# Side-chain replacements in an antibody against a Fusobacterium single-stranded DNA-binding protein

The starting design was an antibody Fv modelled against single-stranded DNA-binding protein from Fusobacterium. All structures and changes in binding described here were computed, and none was confirmed by measurement.

Target: MNIVTLIGRLTKDPEVKFGNNGKAYARFTLAITRTLNKEEADFINCVAFGKTAELIGEYLKKGNKLGLVGRLQVGSYEKDGEKRLTTDVIVDYIEFLESKSESSTSNEGKKEISKKSEEIPYEDDDEFPF

Starting design: VH: EVQLQQSGAELARPGASVKLSCKASGYDFEFYYSQWVKQRPGQGLEWIGAINPLFDTARYIQNFKGKATLTADKSSSTAYMQLSSLASEDSAVYYCARDQGYGFDYPMVYWGQGTSVTVSS VL: DIVMTQSPASLSMAIGEKVTIRCITSTDVKRYLNWYQQKPGEPPKLLISEANKLQPGVPSRFSSSGYGTDFVFTIENMLSEDVADYYCLQDFSMLATFGGGTKLEIK

Structure prediction before any mutation:
């Protein structure tokens, strides 16, 4: 059994793309504050497809809280003669956990999420301000 | 192998409450939404809402907010729907259902047998 | 809530004729529209998902097409066993909604 359950917040506005077959997909990163050290967070790379991807693009913004169920997918690639591992959560479904329809960034603050940047928290070049 | 066994018929007075149950077997109950659908005699289907036992969250169509309350007991793999302030328009068959896969991404394919609720004036 | 307009409300067809049922949504549901069949005394049965994906075991005389807000369900060569109520369901939004239904009878 390979099941992952996560609750976290989007690090940036999600972007939905469409593959060659017209199937939607979305890559996004969740910030998850560590229980024993609130000044640190894990940045978990996630991939959604189809309806889940379109729902994410339609309804979620940076800072929104969501739950998900998915599976771990470990890949690798080679750069400069070194093998590098990648880890993604392949999303099966999401649950919206935001108490309002929009994110409130002025309230929650960016605060203790300021974990040292990881090498690849995003596919893109944006960073979470905290 | 997936089975949804619903509780028996209910007869209630106006203004009362009833609590319907849907016992699940053949799957890992907590990872799936349990959904509820109403059908009045001779009328169409109405989607009521869904509950996710893992996140302990429920969603309702507007017409059923305040009317229906969805709960789930993971230890018994049972979903519940309580109907409050019963009126004649609440007389219907109520179905529980589950989607084909994990989550709300797939339409409902597994259905309980239905529970008849009759509200007598 | 997304409003679903399903037409016609009832339809009387002879065996062998083509049945056409239409479903219009108040907002864009992409391809996430489904078709159910319900016979008396039974729960609904899913026939078609994602606008045009026929469920396993469903005869090929059933089909559907559409995208966005306008969807069509078709039965080629109606059989007596196709007498039932039919419903469209959108499940793109976080809240599902059914169309009003179509009662299909033999002429």

Numbering is sequential along each chain. Antibody residues carry VH or VL, and unprefixed residues belong to the target.

VH lay mainly across the target's strands. VH F55 packed against I7, G67, L68, V69 and E95, while VH Y33, VH T57 and VH R59 made polar contacts with E95. VL faced a helix, where VL Y32 lay against K51 and E54, and VL D91 formed a salt bridge with K51.

## Step 1

With VH D105->N and VL K30->N, computed binding went down. VH N105 kept the hydrogen bond to T52 and added one to the D92 backbone. VL N30 bonded to E54, but VL F92 lost its packing on E54 and E58. Removing a positive charge near these glutamates may have contributed.

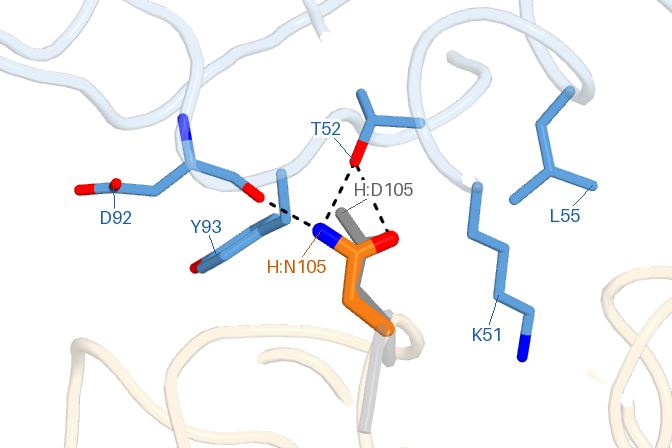
VH D105->N near K51, T52 and D92, with the old side chain gray, the new one orange and target residues blue. The close-ups each come from a single predicted structure, whose polar contacts are dashed; the description keeps to bonds found in a majority of the models.

## Step 2

Combining VH D28->L, VH Y33->I, VH L54->I and VL M94->D left predicted binding about level. VH I33 still packed on Y93 but lacked the tyrosine's hydrogen bonds to I94 and E95, and VH I54 only grazed T5. New contacts, including VH L28 with M1 and VH N52 with E95, may have compensated.

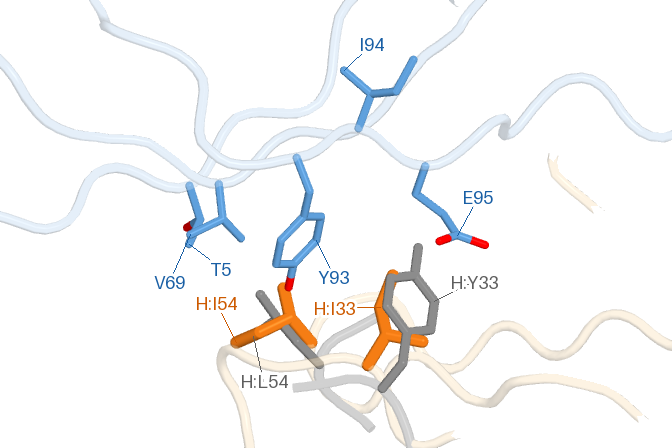
VH Y33->I and VH L54->I near T5, Y93, I94 and E95.

## Step 3

VH F55->L, VH G103->F, VH D105->Y and VL Y32->T produced a large predicted loss. The complex could not be modelled reliably, so the new contacts were unknown. Aromatic rings had been removed from both the strand and helix contacts, while CDR-H3 had become bulkier.

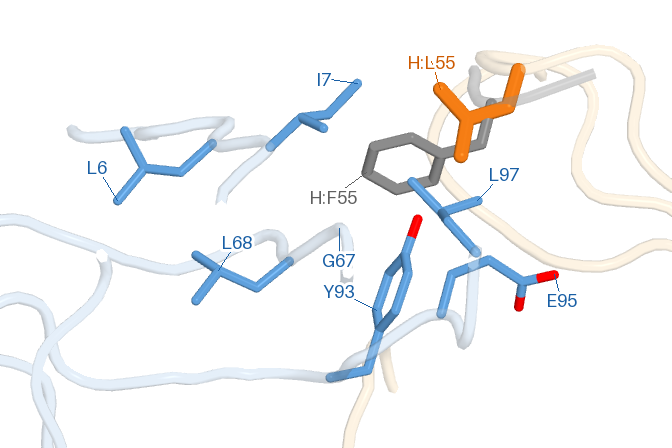
VH F55->L near I7, L68 and E95, overlaid on the earlier design's pose.

## Step 4

Pairing VH D105->N with VL Y32->L sent computed binding sharply down and left the pose uncertain. VH N105 had allowed a defined complex in step 1, which pointed to the leucine. It offers neither a flat ring to lie against K51 and E54 nor a hydroxyl to bond with them.

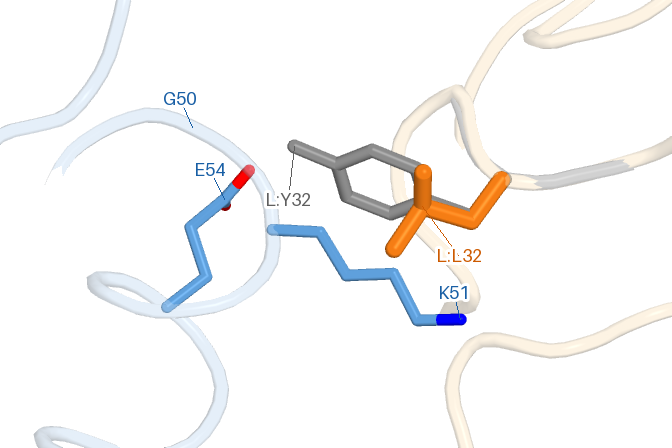
VL Y32->L near K51 and E54, overlaid on the earlier design's pose.

## Step 5

VH F31->K, VH D105->E, VL Y32->L and VL F92->L gave a large predicted loss, with no dependable pose. The discarded rings had packed on I3 and along the helix from K51 to E58. Their removal was a plausible cause, though no replacement was isolated.

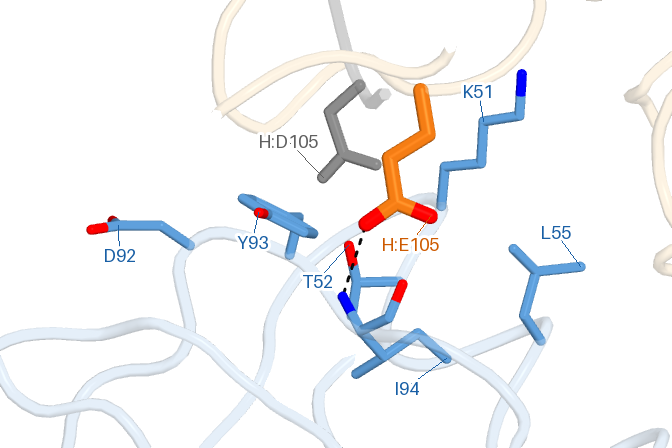
VH D105->E near K51, T52 and D92.

## Step 6

After VH N52->L and VL Y32->R, computed binding fell steeply and the antibody's placement was unresolved. Leucine could not reproduce the hydrogen bond from VH N52 to Y93. Arginine might suit E54, but it would also bring positive charge close to K51.

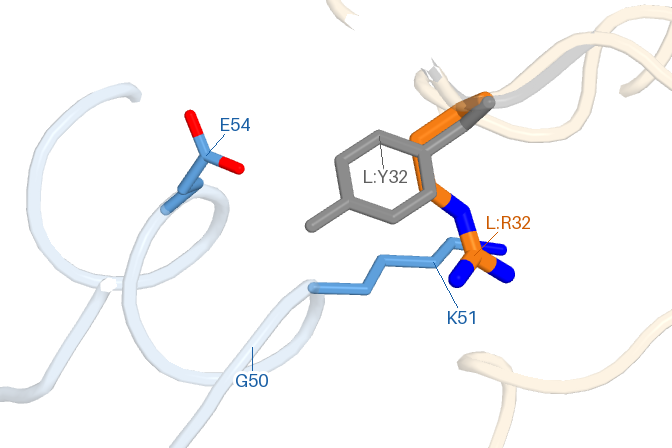
VL Y32->R near K51 and E54, overlaid on the earlier design's pose.

## Step 7

VH D28->A with VL F92->R brought a predicted gain, and this design became the current lead. VH A28, in CDR-H1, made no lasting contact. VL R92, in CDR-L3, only brushed K51 and L55, where the phenylalanine had packed on E54, L55 and E58. Elsewhere, VH F31 reached T5 and VH F55 reached L97.

The replaced residues' contacts did not explain the gain. Both changes made the antibody more positive, which may suit this glutamate-bearing surface.

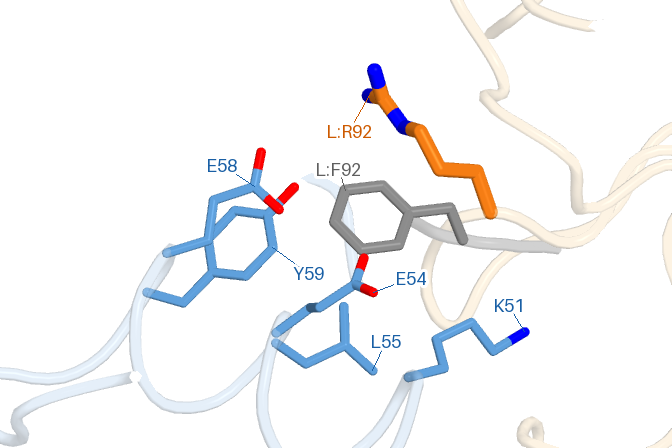
VL F92->R near K51, E54, L55 and E58.

## Step 8

VH G103->S, VH F104->N, VH D105->N and VL K53->T raised computed binding, and all were carried forward. VH F104 had contributed only a backbone hydrogen bond to K51. VH N104 kept it, bonded to T52 and the I94 backbone, and packed on L55, Y93 and I94.

A small amide that both donates and accepts hydrogen bonds seemed well suited to this junction of helix and strand, although its share of the gain was not isolated. VH N105 gave up the T52 bonds, VH S103 made only light contact, and VL T53 stayed clear of the target.

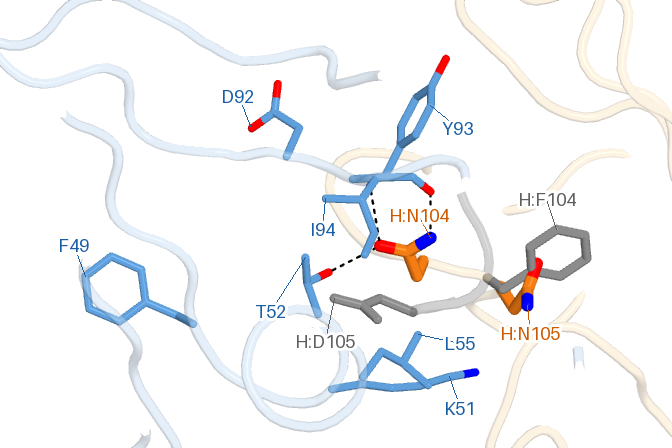
VH F104->N and VH D105->N near K51, T52, L55, Y93 and I94.

## Step 9

A predicted gain followed VH Y102->L and VH Y106->I, making this variant the current lead. Where the tyrosine had only skimmed D92, VH L102 packed on D92 and Y93, perhaps because its smaller side chain fitted closer to the strand. VH I106 lightly touched K51, and VL S93 gained a hydrogen bond to Y59.

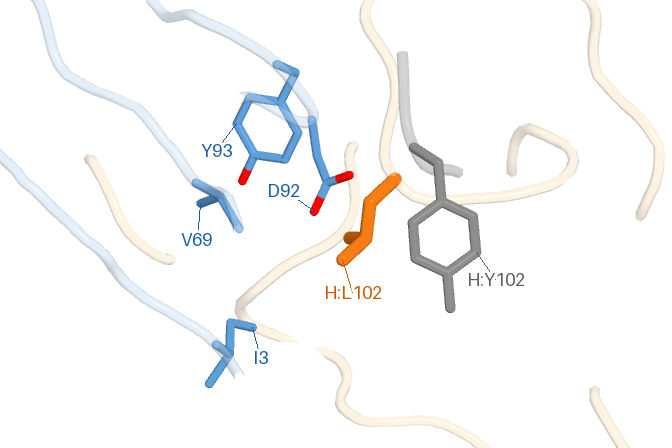
VH Y102->L near D92 and Y93.

## Step 10

With VH L54->R, VH N104->Q, VH N105->S and VL Y32->R, computed binding dropped far below the current lead. No trustworthy pose emerged. Glutamine's extra length may have upset the bonds made by VH N104, but the variant also shared VL R32 with step 6.

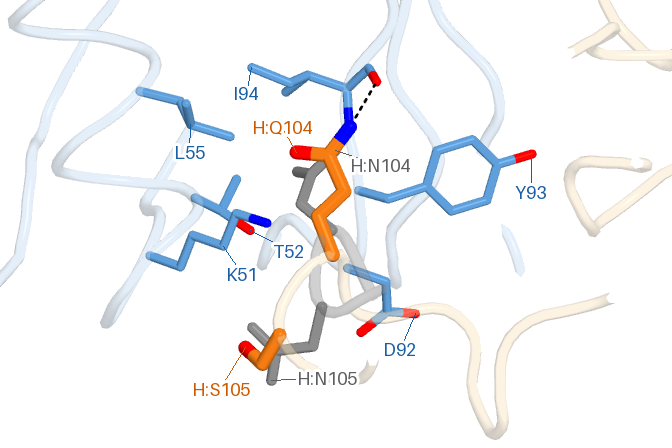
VH N104->Q and VH N105->S near K51, T52 and I94.

## Step 11

VH Y33->F, VH L54->W, VH F55->L and VH L102->Y caused a large predicted loss. VH L55 packed only on E95, whereas phenylalanine had also covered I7, G67, L68, V69, Y93 and L97. Leucine appeared too small for this largely nonpolar patch. In addition, VH F33 lacked the hydroxyl for bonding to I94 and E95, and VH Y102 missed Y93. VH W54 kept the T5 packing.

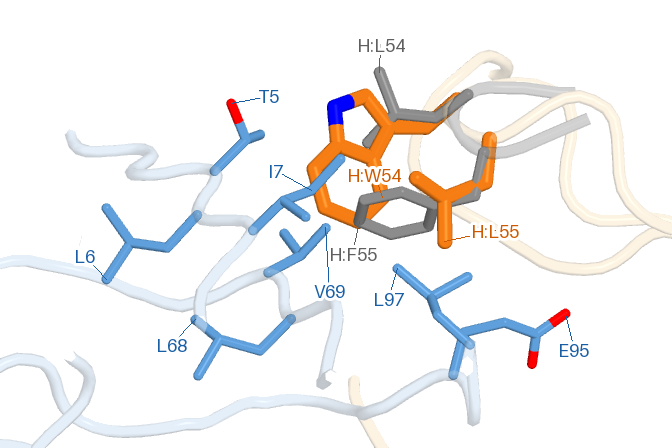
VH F55->L and VH L54->W near T5, I7, L68 and E95.

## Step 12

Computed binding went far down with VH F55->S, VH S103->T, VL Y32->M and VL R92->K. The model gave no settled pose. Serine would leave the strand patch mostly uncovered, and methionine lacks a ring for K51 and E54. Whether lysine could keep the salt bridge that VL R92 now made with E58 was unknown.

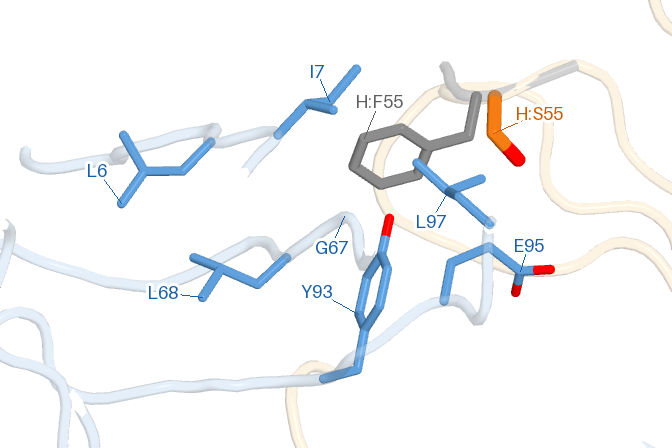
VH F55->S near I7, L68 and L97, overlaid on the earlier design's pose.

## Step 13

VH L54->I, VH L102->I, VH S103->R and VL R92->S led to a large predicted loss. Both isoleucines packed less than the leucines had, with VH I54 grazing T5 and VH I102 missing Y93, possibly because they branch nearer the backbone. VH R103 formed no salt bridge with D92, and VL S92 gave up the one with E58. VH N104 also lost hydrogen bonds to K51 and T52.

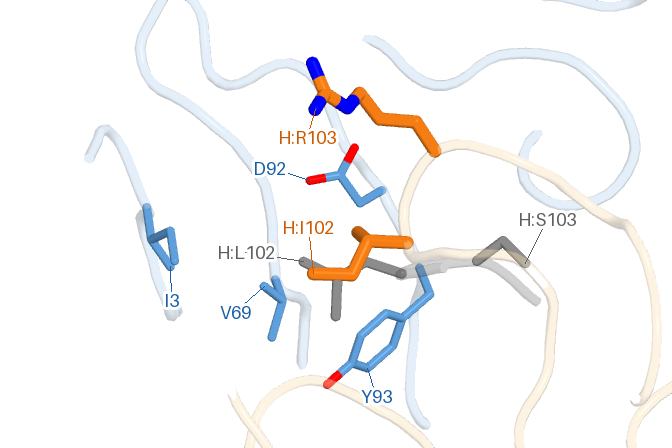
VH L102->I and VH S103->R near D92 and Y93.

## Step 14

VH F31->H, VH F55->R, VH I106->Q and VL D91->Y lowered computed binding greatly, leaving no credible pose. The set put a charge at the nonpolar strand patch and removed the acidic partner of K51. Either could have been costly.

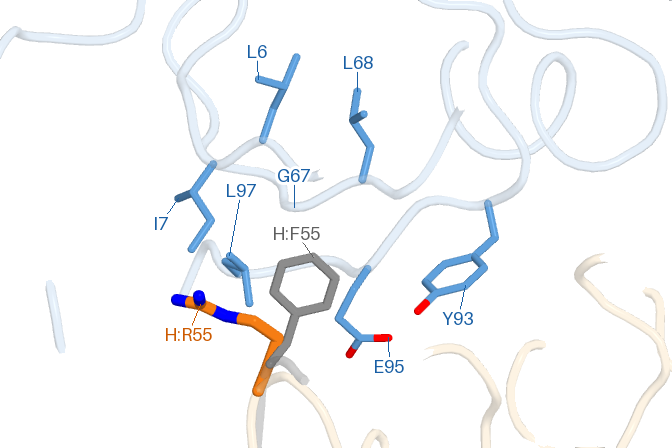
VH F55->R near I7, L68 and E95, overlaid on the earlier design's pose.

## Step 15

For VH F55->Y with VH R59->L, the result was a large predicted loss. VH Y55 hydrogen-bonded to the L6 and L68 backbones but no longer packed on L68, V69 or Y93. VH L59 lost contact altogether, giving up the E95 salt bridge and F130 packing. The new hydrogen bonds apparently could not offset these losses.

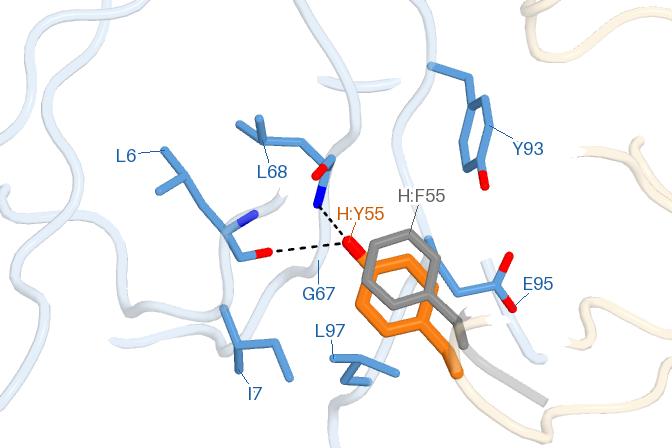
VH F55->Y near L6, I7 and L68.

## Step 16

VH R59->H, VH N105->F, VL Y32->F and VL S93->D made little difference to computed binding, and the current lead stayed. VL F32 kept the packing on K51 and E54 without the hydrogen bonds, suggesting that the ring mattered more than the hydroxyl. VH H59 exchanged the E95 salt bridge for a hydrogen bond, and VH F105 packed on K51. VL D93 added packing on Y59 but brought negative charge near E58.

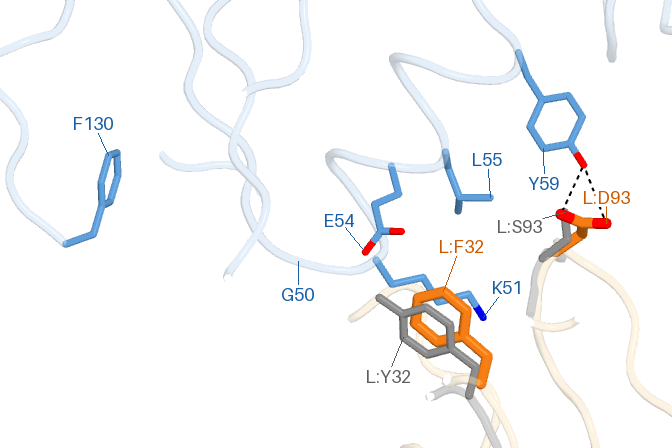
VL S93->D and VL Y32->F near K51, E54 and Y59.

## Step 17

VH F55->L with VL Y32->H gave a large predicted loss and an ill-defined complex. VH L55 had covered little of the strands in step 11, and histidine's smaller, more polar ring may have served poorly against K51 and E54.

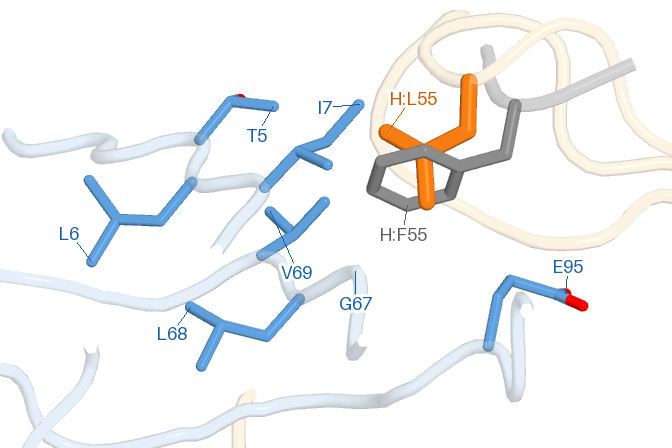
VH F55->L near I7, L68 and E95.

## The final design

The step 9 design was the best overall, with far stronger predicted binding than the start and a confidently modelled interface. It carried VH D28->A, VH Y102->L, VH G103->S, VH F104->N, VH D105->N, VH Y106->I, VL K53->T and VL F92->R.

Final design: VH: EVQLQQSGAELARPGASVKLSCKASGYAFEFYYSQWVKQRPGQGLEWIGAINPLFDTARYIQNFKGKATLTADKSSSTAYMQLSSLASEDSAVYYCARDQGLSNNIPMVYWGQGTSVTVSS VL: DIVMTQSPASLSMAIGEKVTIRCITSTDVKRYLNWYQQKPGEPPKLLISEANTLQPGVPSRFSSSGYGTDFVFTIENMLSEDVADYYCLQDRSMLATFGGGTKLEIK

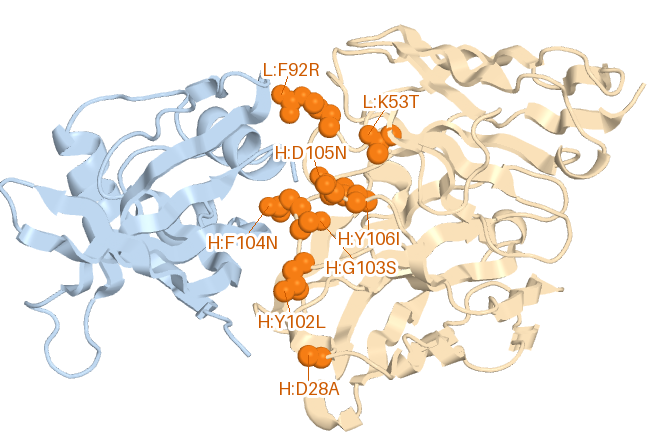
The final complex, with the target pale blue, the antibody pale orange and side chains that differ from the start as orange spheres.

## What the predictions favor

On the strands, the predictions favored phenylalanine at VH 55 over the patch around I7, L68 and V69, with hydrogen-bond donors such as VH T57 and VH R59 around E95. In CDR-H3, they favored leucine at VH 102 against D92 and Y93, and asparagine at VH 104 linking T52 to I94.

On the helix, they favored tyrosine at VL 32 against K51 and E54, with phenylalanine apparently tolerated. The best design paired K51 with acidic VL D91, and E54 and E58 with basic VL K30, VL R31 and VL R92.

The changes to avoid were replacing VH F55 and removing the six-membered ring at VL 32. Every variant that did either suffered a large predicted loss, although each also carried other replacements.